Target, integration host factor subunit beta: MTKSDLIEQLAASRMHMPAKDVEAAIKEILEQMASTLQNGDRIEIRGFGSFSLHYRAPRVGRNPKTGDKVELTGKYVPHFKPGKELRERVNIAE

Starting binder, an 87-residue minibinder: MSEKEKEKLEELIVLLAFALFTLDVVADMKEEARKEYEEWKKKLGEPDEEIKKEYKEFMKQKEEIEKEYEKLARELAKEIEEIKKKQ

The two are predicted to dock like this:
């Protein structure tokens, strides 16, 4: 699922709010993005970047002094890859 | 507010949300890398210089992203406030 799909869904339902509701709209978008990522879905925003979960595999090493086995648990970690056209995309004054 | 101004405001709100989410994700990436580095160091001893260099480069890259996106977020917030003031 692209982030464009999610944004269109949110914009269609909520973006004509009064100015004090701007903060509420931002919070709701952030919650939708977090929920999307937690479900294992990728968020891709052309020109801005992408968000995903990367699985960090379990790692096993040995303490060189004792020979004891050391294990790092595997888990999903968040990952962000920035887009090439980041600032030009949003047309922000230099 | 004109229809054109509403569309601009909606776009700015979405972009600000993206910038803020980026900052959250990068902060998590830094914290996770820091935890992994310290856990490895604690269990396996002082990392060699190559591992230290890779960790420092990773953190520097993320800090540069944070600086860029913090600036972007501030600029977007300012534009949103300017549109709100016209109303």
């Amino acid at each position: 699922m692209t982030k464009s799909d999610l944004i269109e869904q949110l914009a269609a339902s909520r973006m004509h709010m009064p100015a004090k509701d701007v903060e509420a709209a931002i919070k709701e978008i952030l919650e939708q993005m977090a929920s999307t990522l937690q479900n294992g879905d990728r968020i891709e925003i052309r020109g801005f970047g992408s968000f995903s979960l990367h699985y960090r595999a379990p790692r096993v090493g040995r303490n060189p002094k004792t020979g004891d086995k050391v294990e790092l648990t595997g888990k999903y970690v968040p990952h962000f890859k920035p887009g090439k056209e980041l600032r030009e995309r949003v047309n922000i004054a230099e | 507010m004109s229809e054109k101004e509403k569309e601009k405001l909606e776009e700015l709100i979405v972009l600000l949300a993206f910038a803020l989410f980026t900052l959250d994700v990068v902060a998590d990436m830094k914290e996770e890398a820091r935890k992994e580095y310290e856990e490895w160091k604690k269990k396996l001893g002082e990392p060699d210089e190559e591992i230290k260099k890779e960790y420092k480069e990773f953190m520097k890259q993320k800090e540069e992203i944070e600086k860029e996106y913090e600036k972007l977020a501030r600029e977007l917030a300012k534009e949103i406030e300017e549109i709100k003031k016209k109303q």

The site ran from the target's helices across a hydrophobic strand surface (F48, F51, F80) to an extended arm bearing R56, R59 and K75. The binder's first helix followed this whole path, while its second lay near target F48 and L86. All structures and outcomes here were computed, not measured, and real binding may differ.

## Variant 1

Binding-wise, the F21->L and K43->R variant was predicted to be severely impaired. No reliable complex emerged. Binder F21 had sat among target L30, M33, A34, L37 and F51, whereas K43 met only target V70. Leucine may have underfilled that hydrophobic pocket, though the changes were not separated.

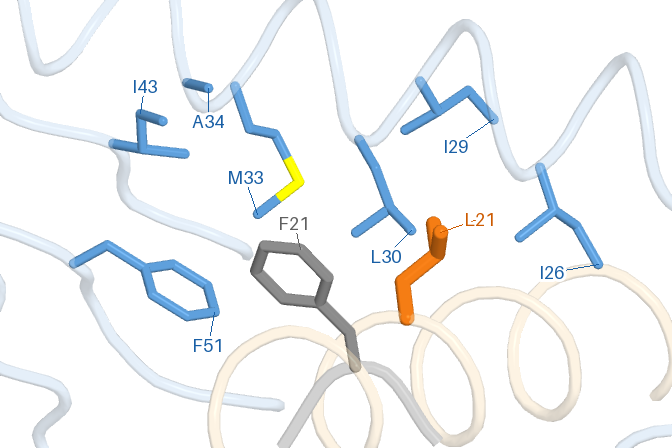
F21->L, with the old side chain gray, the new one orange, and target residues including L30, M33 and F51 blue. Dashes in these pictures mark polar contacts in a single prediction; the text goes by what most predictions agree on, which may be fewer bonds.

## Variant 2

K43->R with E68->N weakened predicted binding. Binder R43 kept target V70 and added a backbone hydrogen bond with target N63, but the shorter N68 lost glutamate's contact with target L86. That loss on the second helix may have outweighed the gain.

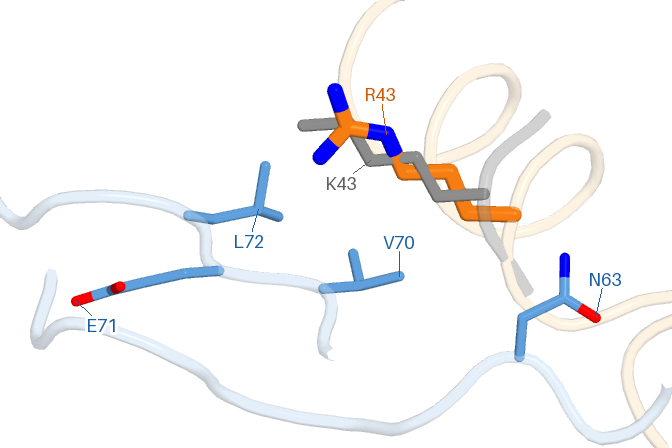
K43->R near target N63, V70 and L72.

## Variant 3

The modeled complex suggested that L15->N, A17->S and E49->P, versus the incumbent, tightened binding. Binder L15 had only grazed target F48; asparagine rested against it and hydrogen-bonded to target K3. Binder S17 touched target I29 as alanine had, and position 49 stayed off the interface. An amide suited to the neighboring lysine was the most visible explanation, and all three changes were carried forward.

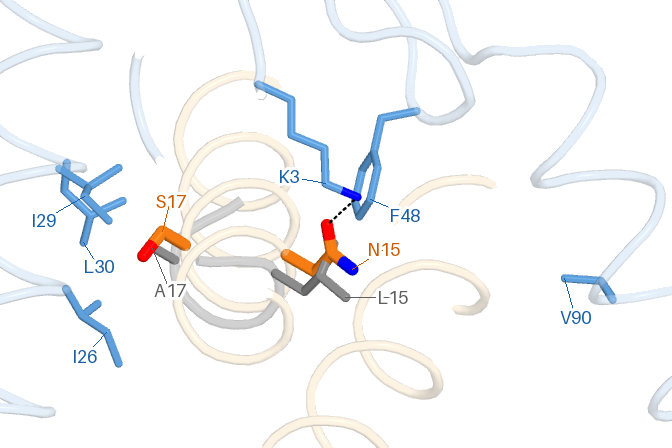
A17->S and L15->N with target K3, I29 and F48.

## Variant 4

F21->I with M29->S left a far weaker binder in the prediction, without a dependable placement. The pair removed the ring from the pocket around target M33 and shortened the side chain that had reached target P78, H79 and F80. Either loss of hydrophobic surface could have contributed.

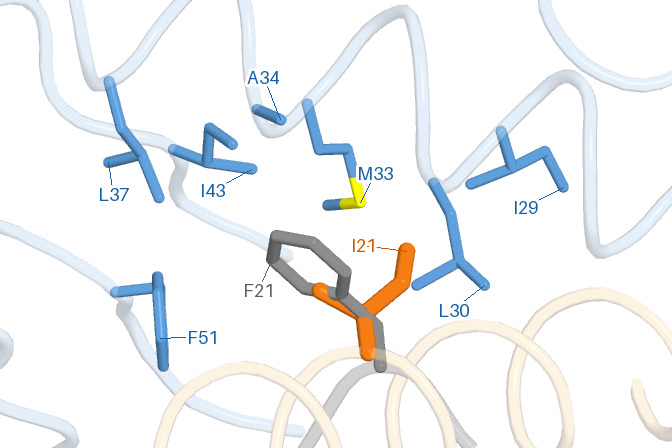
F21->I among target L30, M33, L37 and F51.

## Variant 5

Taken as a pair, T22->V and P47->V appeared to favor binding in the model, and both were kept. Binder V22 met target F51 and F80 just as threonine had, but with a methyl replacing the hydroxyl, probably a better match for those rings. Position 47, in the binder's loop, made no lasting contact either way. Nearby, binder L44 gained a backbone hydrogen bond with target N63, so a loop adjustment may also have helped.

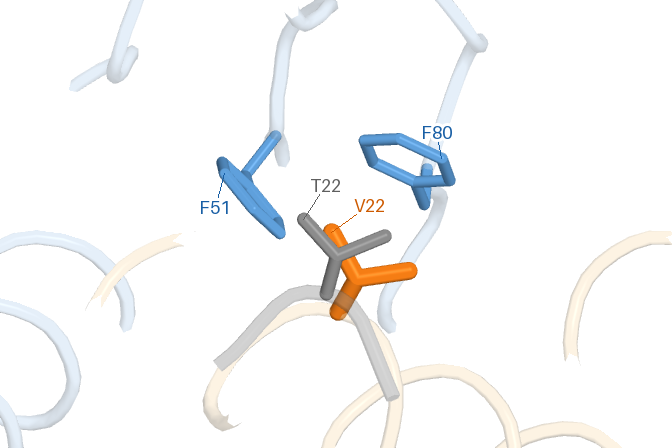
T22->V against target F51 and F80.

## Variant 6

The K43->R and Y69->W variant was essentially unchanged in predicted binding, so the incumbent stayed. Binder R43 still touched target V70. Tryptophan kept tyrosine's contacts with target F48, F80 and L86 but lost the hydrogen bond to the F48 backbone. Binder I65 left target F80 and P82, while a new backbone bond between binder D48 and target R62 may have compensated.

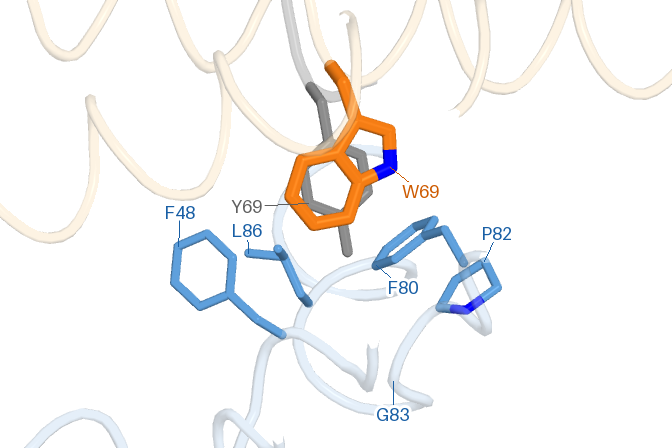
Y69->W beside target F48, F80 and L86.

## Variant 7

N15->I, F18->Y and E32->R sharply weakened predicted binding, and the model found no convincing arrangement. Each had a plausible cost. Isoleucine could not hydrogen-bond to target K3, tyrosine brought a hydroxyl toward the nonpolar target M33, I45 and F48, and arginine put a positive charge where glutamate had paired with target K75.

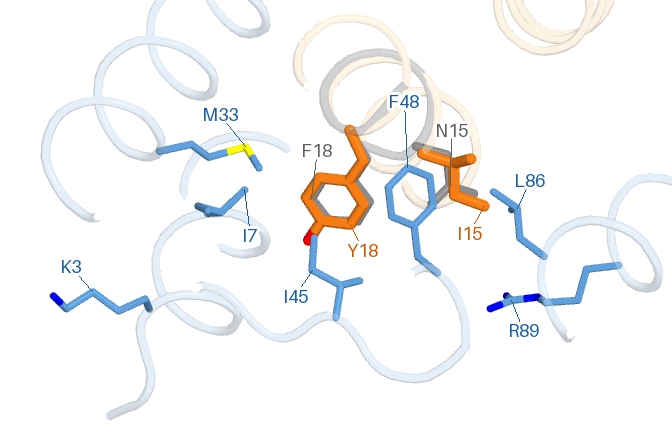
F18->Y and N15->I near target K3, M33, I45 and F48.

## Variant 8

Modeling suggested that F21->L with E32->K greatly loosened binding. No trustworthy structure remained to inspect. The binder had given up both its ring in the target's M33 pocket and its salt bridge to target K75, which a lysine would be expected to repel.

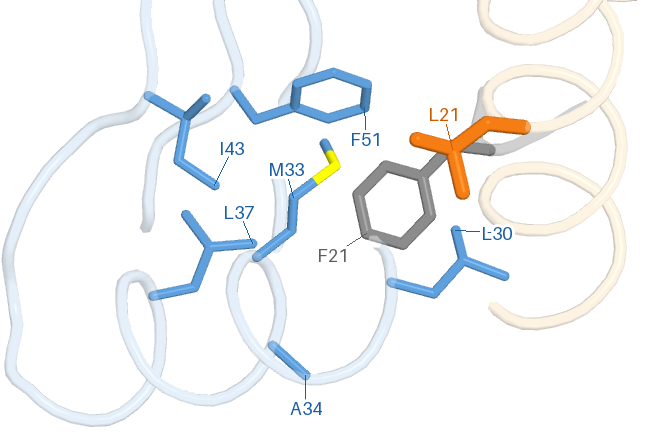
F21->L with target M33, A34, L37 and F51.

## Variant 9

K43->A with K84->R left a binder predicted to be about as good, and neither was adopted. Binder A43 still touched target V70 and formed a backbone hydrogen bond with target N63, suggesting that a long side chain was dispensable there. Binder R84 kept target A19 and bonded to the backbone of target M17. Along the arm, binder E36 traded target K75 for R59.

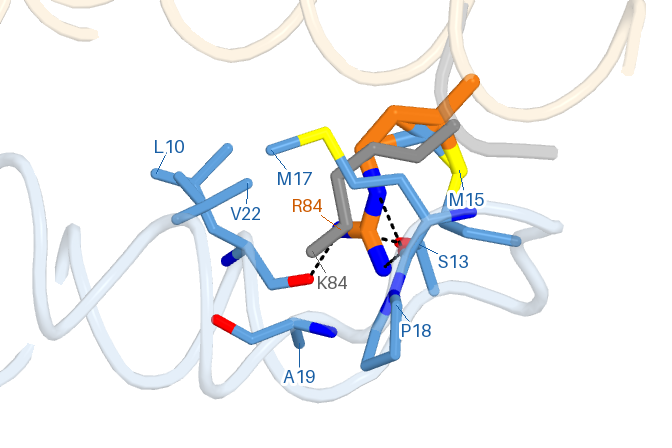
K84->R near target M17, A19 and V22, with the old binder laid onto the new pose.

## Variant 10

Taken together, I13->Y, E32->D and E36->W appeared strongly to disfavor binding in the model. Binder Y13 added target L10 and M15 to its contact with target V22, and D32 paired with target R56 as well as K75. However, binder W36 lay against target R56, R59 and L72 without glutamate's salt bridges, and binder N15 lost its bond to target K3. Extra bulk may have been a poor exchange for these polar interactions.

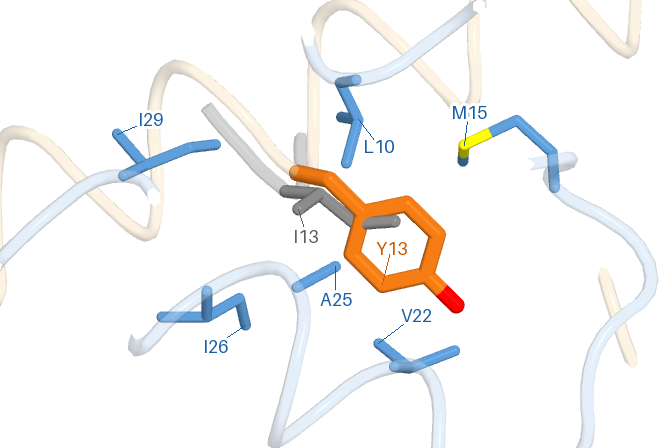
I13->Y beside target L10, M15 and V22.

## Variant 11

Binding-wise, the E11->D, M29->Q and I51->S variant was computed to be impaired. Binder D11 formed a new salt bridge with target K3. Binder Q29 exchanged methionine's packing against target P78 and H79 for a hydrogen bond to the P78 backbone, and S51 lost a marginal contact with target R59. Binder W40 also left target R59. The lost packing perhaps cost more than the new bonds returned.

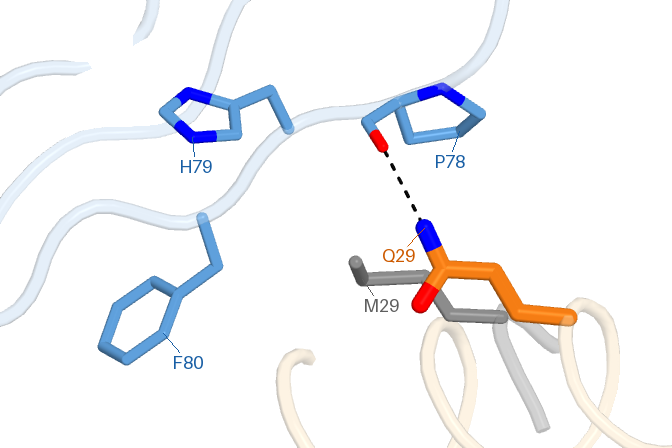
M29->Q near target P78, H79 and F80.

## Variant 12

E10->I with L72->W weakened binding in the prediction. Binder I10 only brushed target I7, L10 and M17, where glutamate had rested on L10. Binder L72 had fitted against target F48 and V90, but tryptophan merely skimmed target R89, suggesting that it was too large for that space.

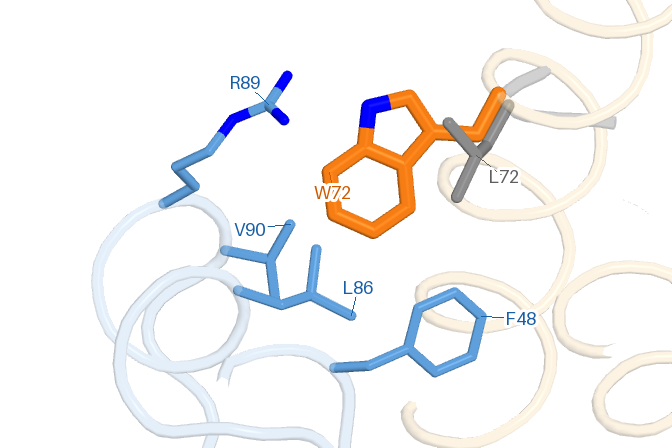
L72->W with target F48, R89 and V90.

## Variant 13

The modeled complex indicated that F21->L with E36->D loosened binding greatly. This time the leucine could be inspected: it kept target M33 and F51 but no longer reached L30, A34 or L37, consistent with an underfilled pocket. The shorter binder D36 also kept target R56 while losing K75.

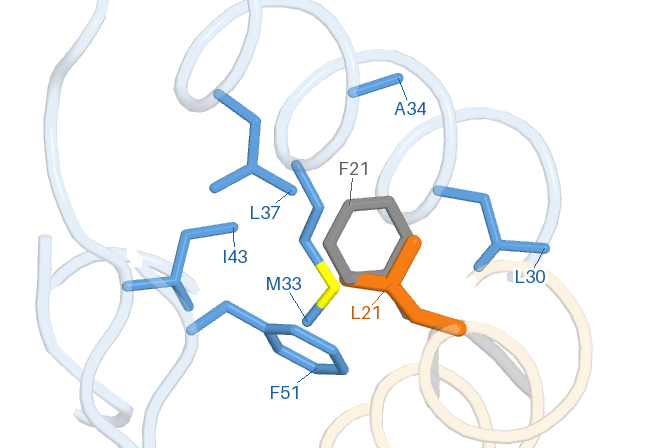
F21->L in the pocket of target L30, M33, L37 and F51.

## Variant 14

A19->M with F21->W left a much weaker predicted binder, with no credible docked structure. Binder A19 had only just reached target F48, so methionine might have crowded it. Tryptophan may have overfilled the pocket that smaller residues seemed to underfill, although position 21 was never changed alone.

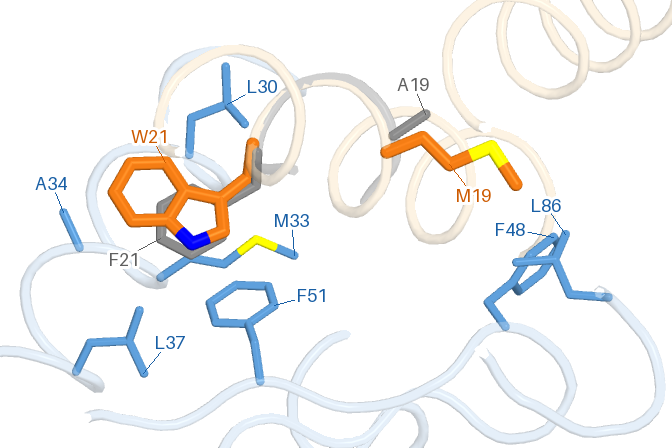
F21->W and A19->M near target M33, F48 and F51.

## Variant 15

Taken jointly, E11->D and K84->L appeared to favor modeled binding, and both entered the incumbent. Binder D11 formed a salt bridge with target K3 that glutamate had not. Binder L84 kept target A19 and added target V22, a nonpolar patch suited to leucine. Binder F18 also shifted from target K3 and L6 toward I43 and G49. The same salt bridge had appeared in the weaker variant 11, so it did not guarantee a gain.

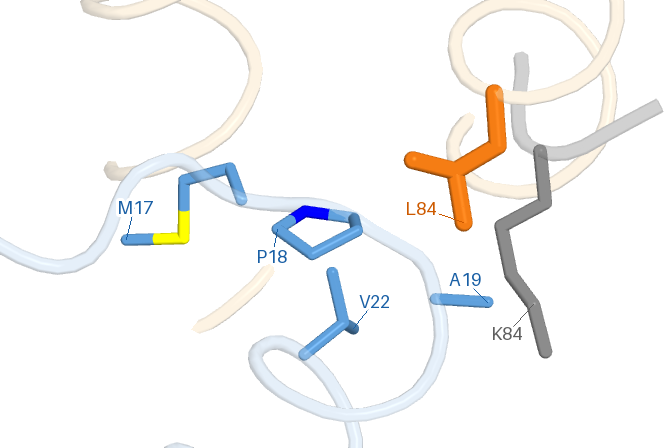
K84->L against target A19 and V22.

## Variant 16

In predicted binding, the D28->A and W40->M variant was about unchanged, and the incumbent stood. Binder A28 grazed target P78, where aspartate had made no lasting contact. Methionine kept target L72 and exchanged tryptophan's contacts with target R59 and G61 for V70, suggesting that the arm tolerated either hydrophobic shape.

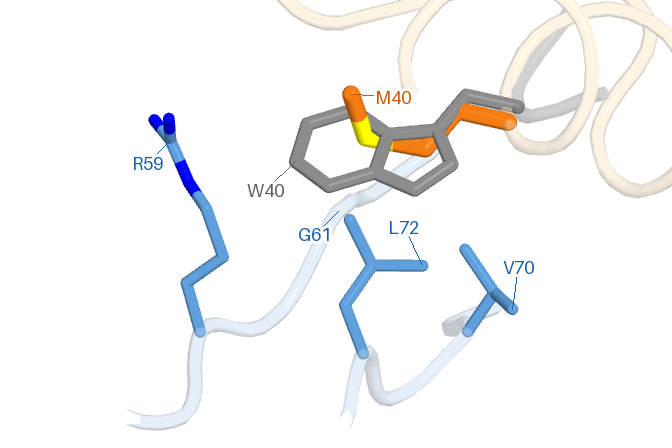
W40->M near target R59, G61, V70 and L72.

## The final design

Variant 15 was the best overall, with a confidently modeled interface and far better predicted binding than the start. It carried E11->D, L15->N, A17->S, T22->V, P47->V, E49->P and K84->L.

Final sequence: MSEKEKEKLEDLIVNLSFALFVLDVVADMKEEARKEYEEWKKKLGEVDPEIKKEYKEFMKQKEEIEKEYEKLARELAKEIEEILKKQ

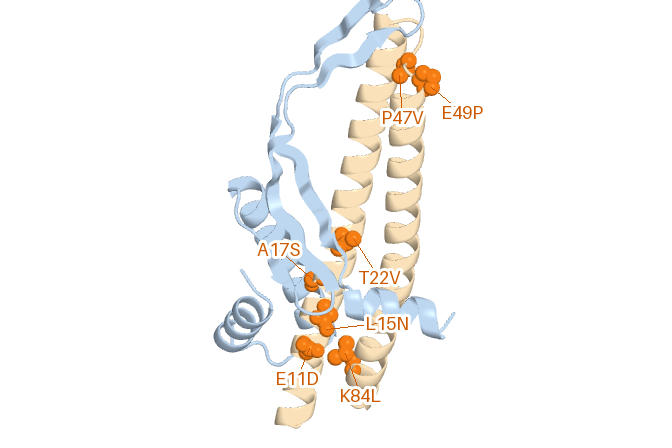
The whole final complex, with the target pale blue, the binder pale orange and side chains differing from the start as orange spheres.

## What the target wanted

The predictions favored a hydrophobic center, with binder F18 and F21 against the surface around target M33 and F51, and V22 against target F51 and F80. Around it, they favored designs with M29 on target P78, Y69 and L72 on target F48, and L84 on target A19 and V22. Polar partners belonged beside the basic residues: binder D11 and N15 at target K3, and E32 and E36 at target K75 and R56. Binder positions 40, 43 and 69 tolerated the alternatives tried.

Since changes always came in groups, individual preferences remained inferences. The clearest warning was against replacing binder F21, as every variant that did so fared far worse in the model. Positive charge at binder position 32, loss of the acid at 36, polar residues at 29 and extra bulk at 72 also appeared only in designs predicted to bind less well.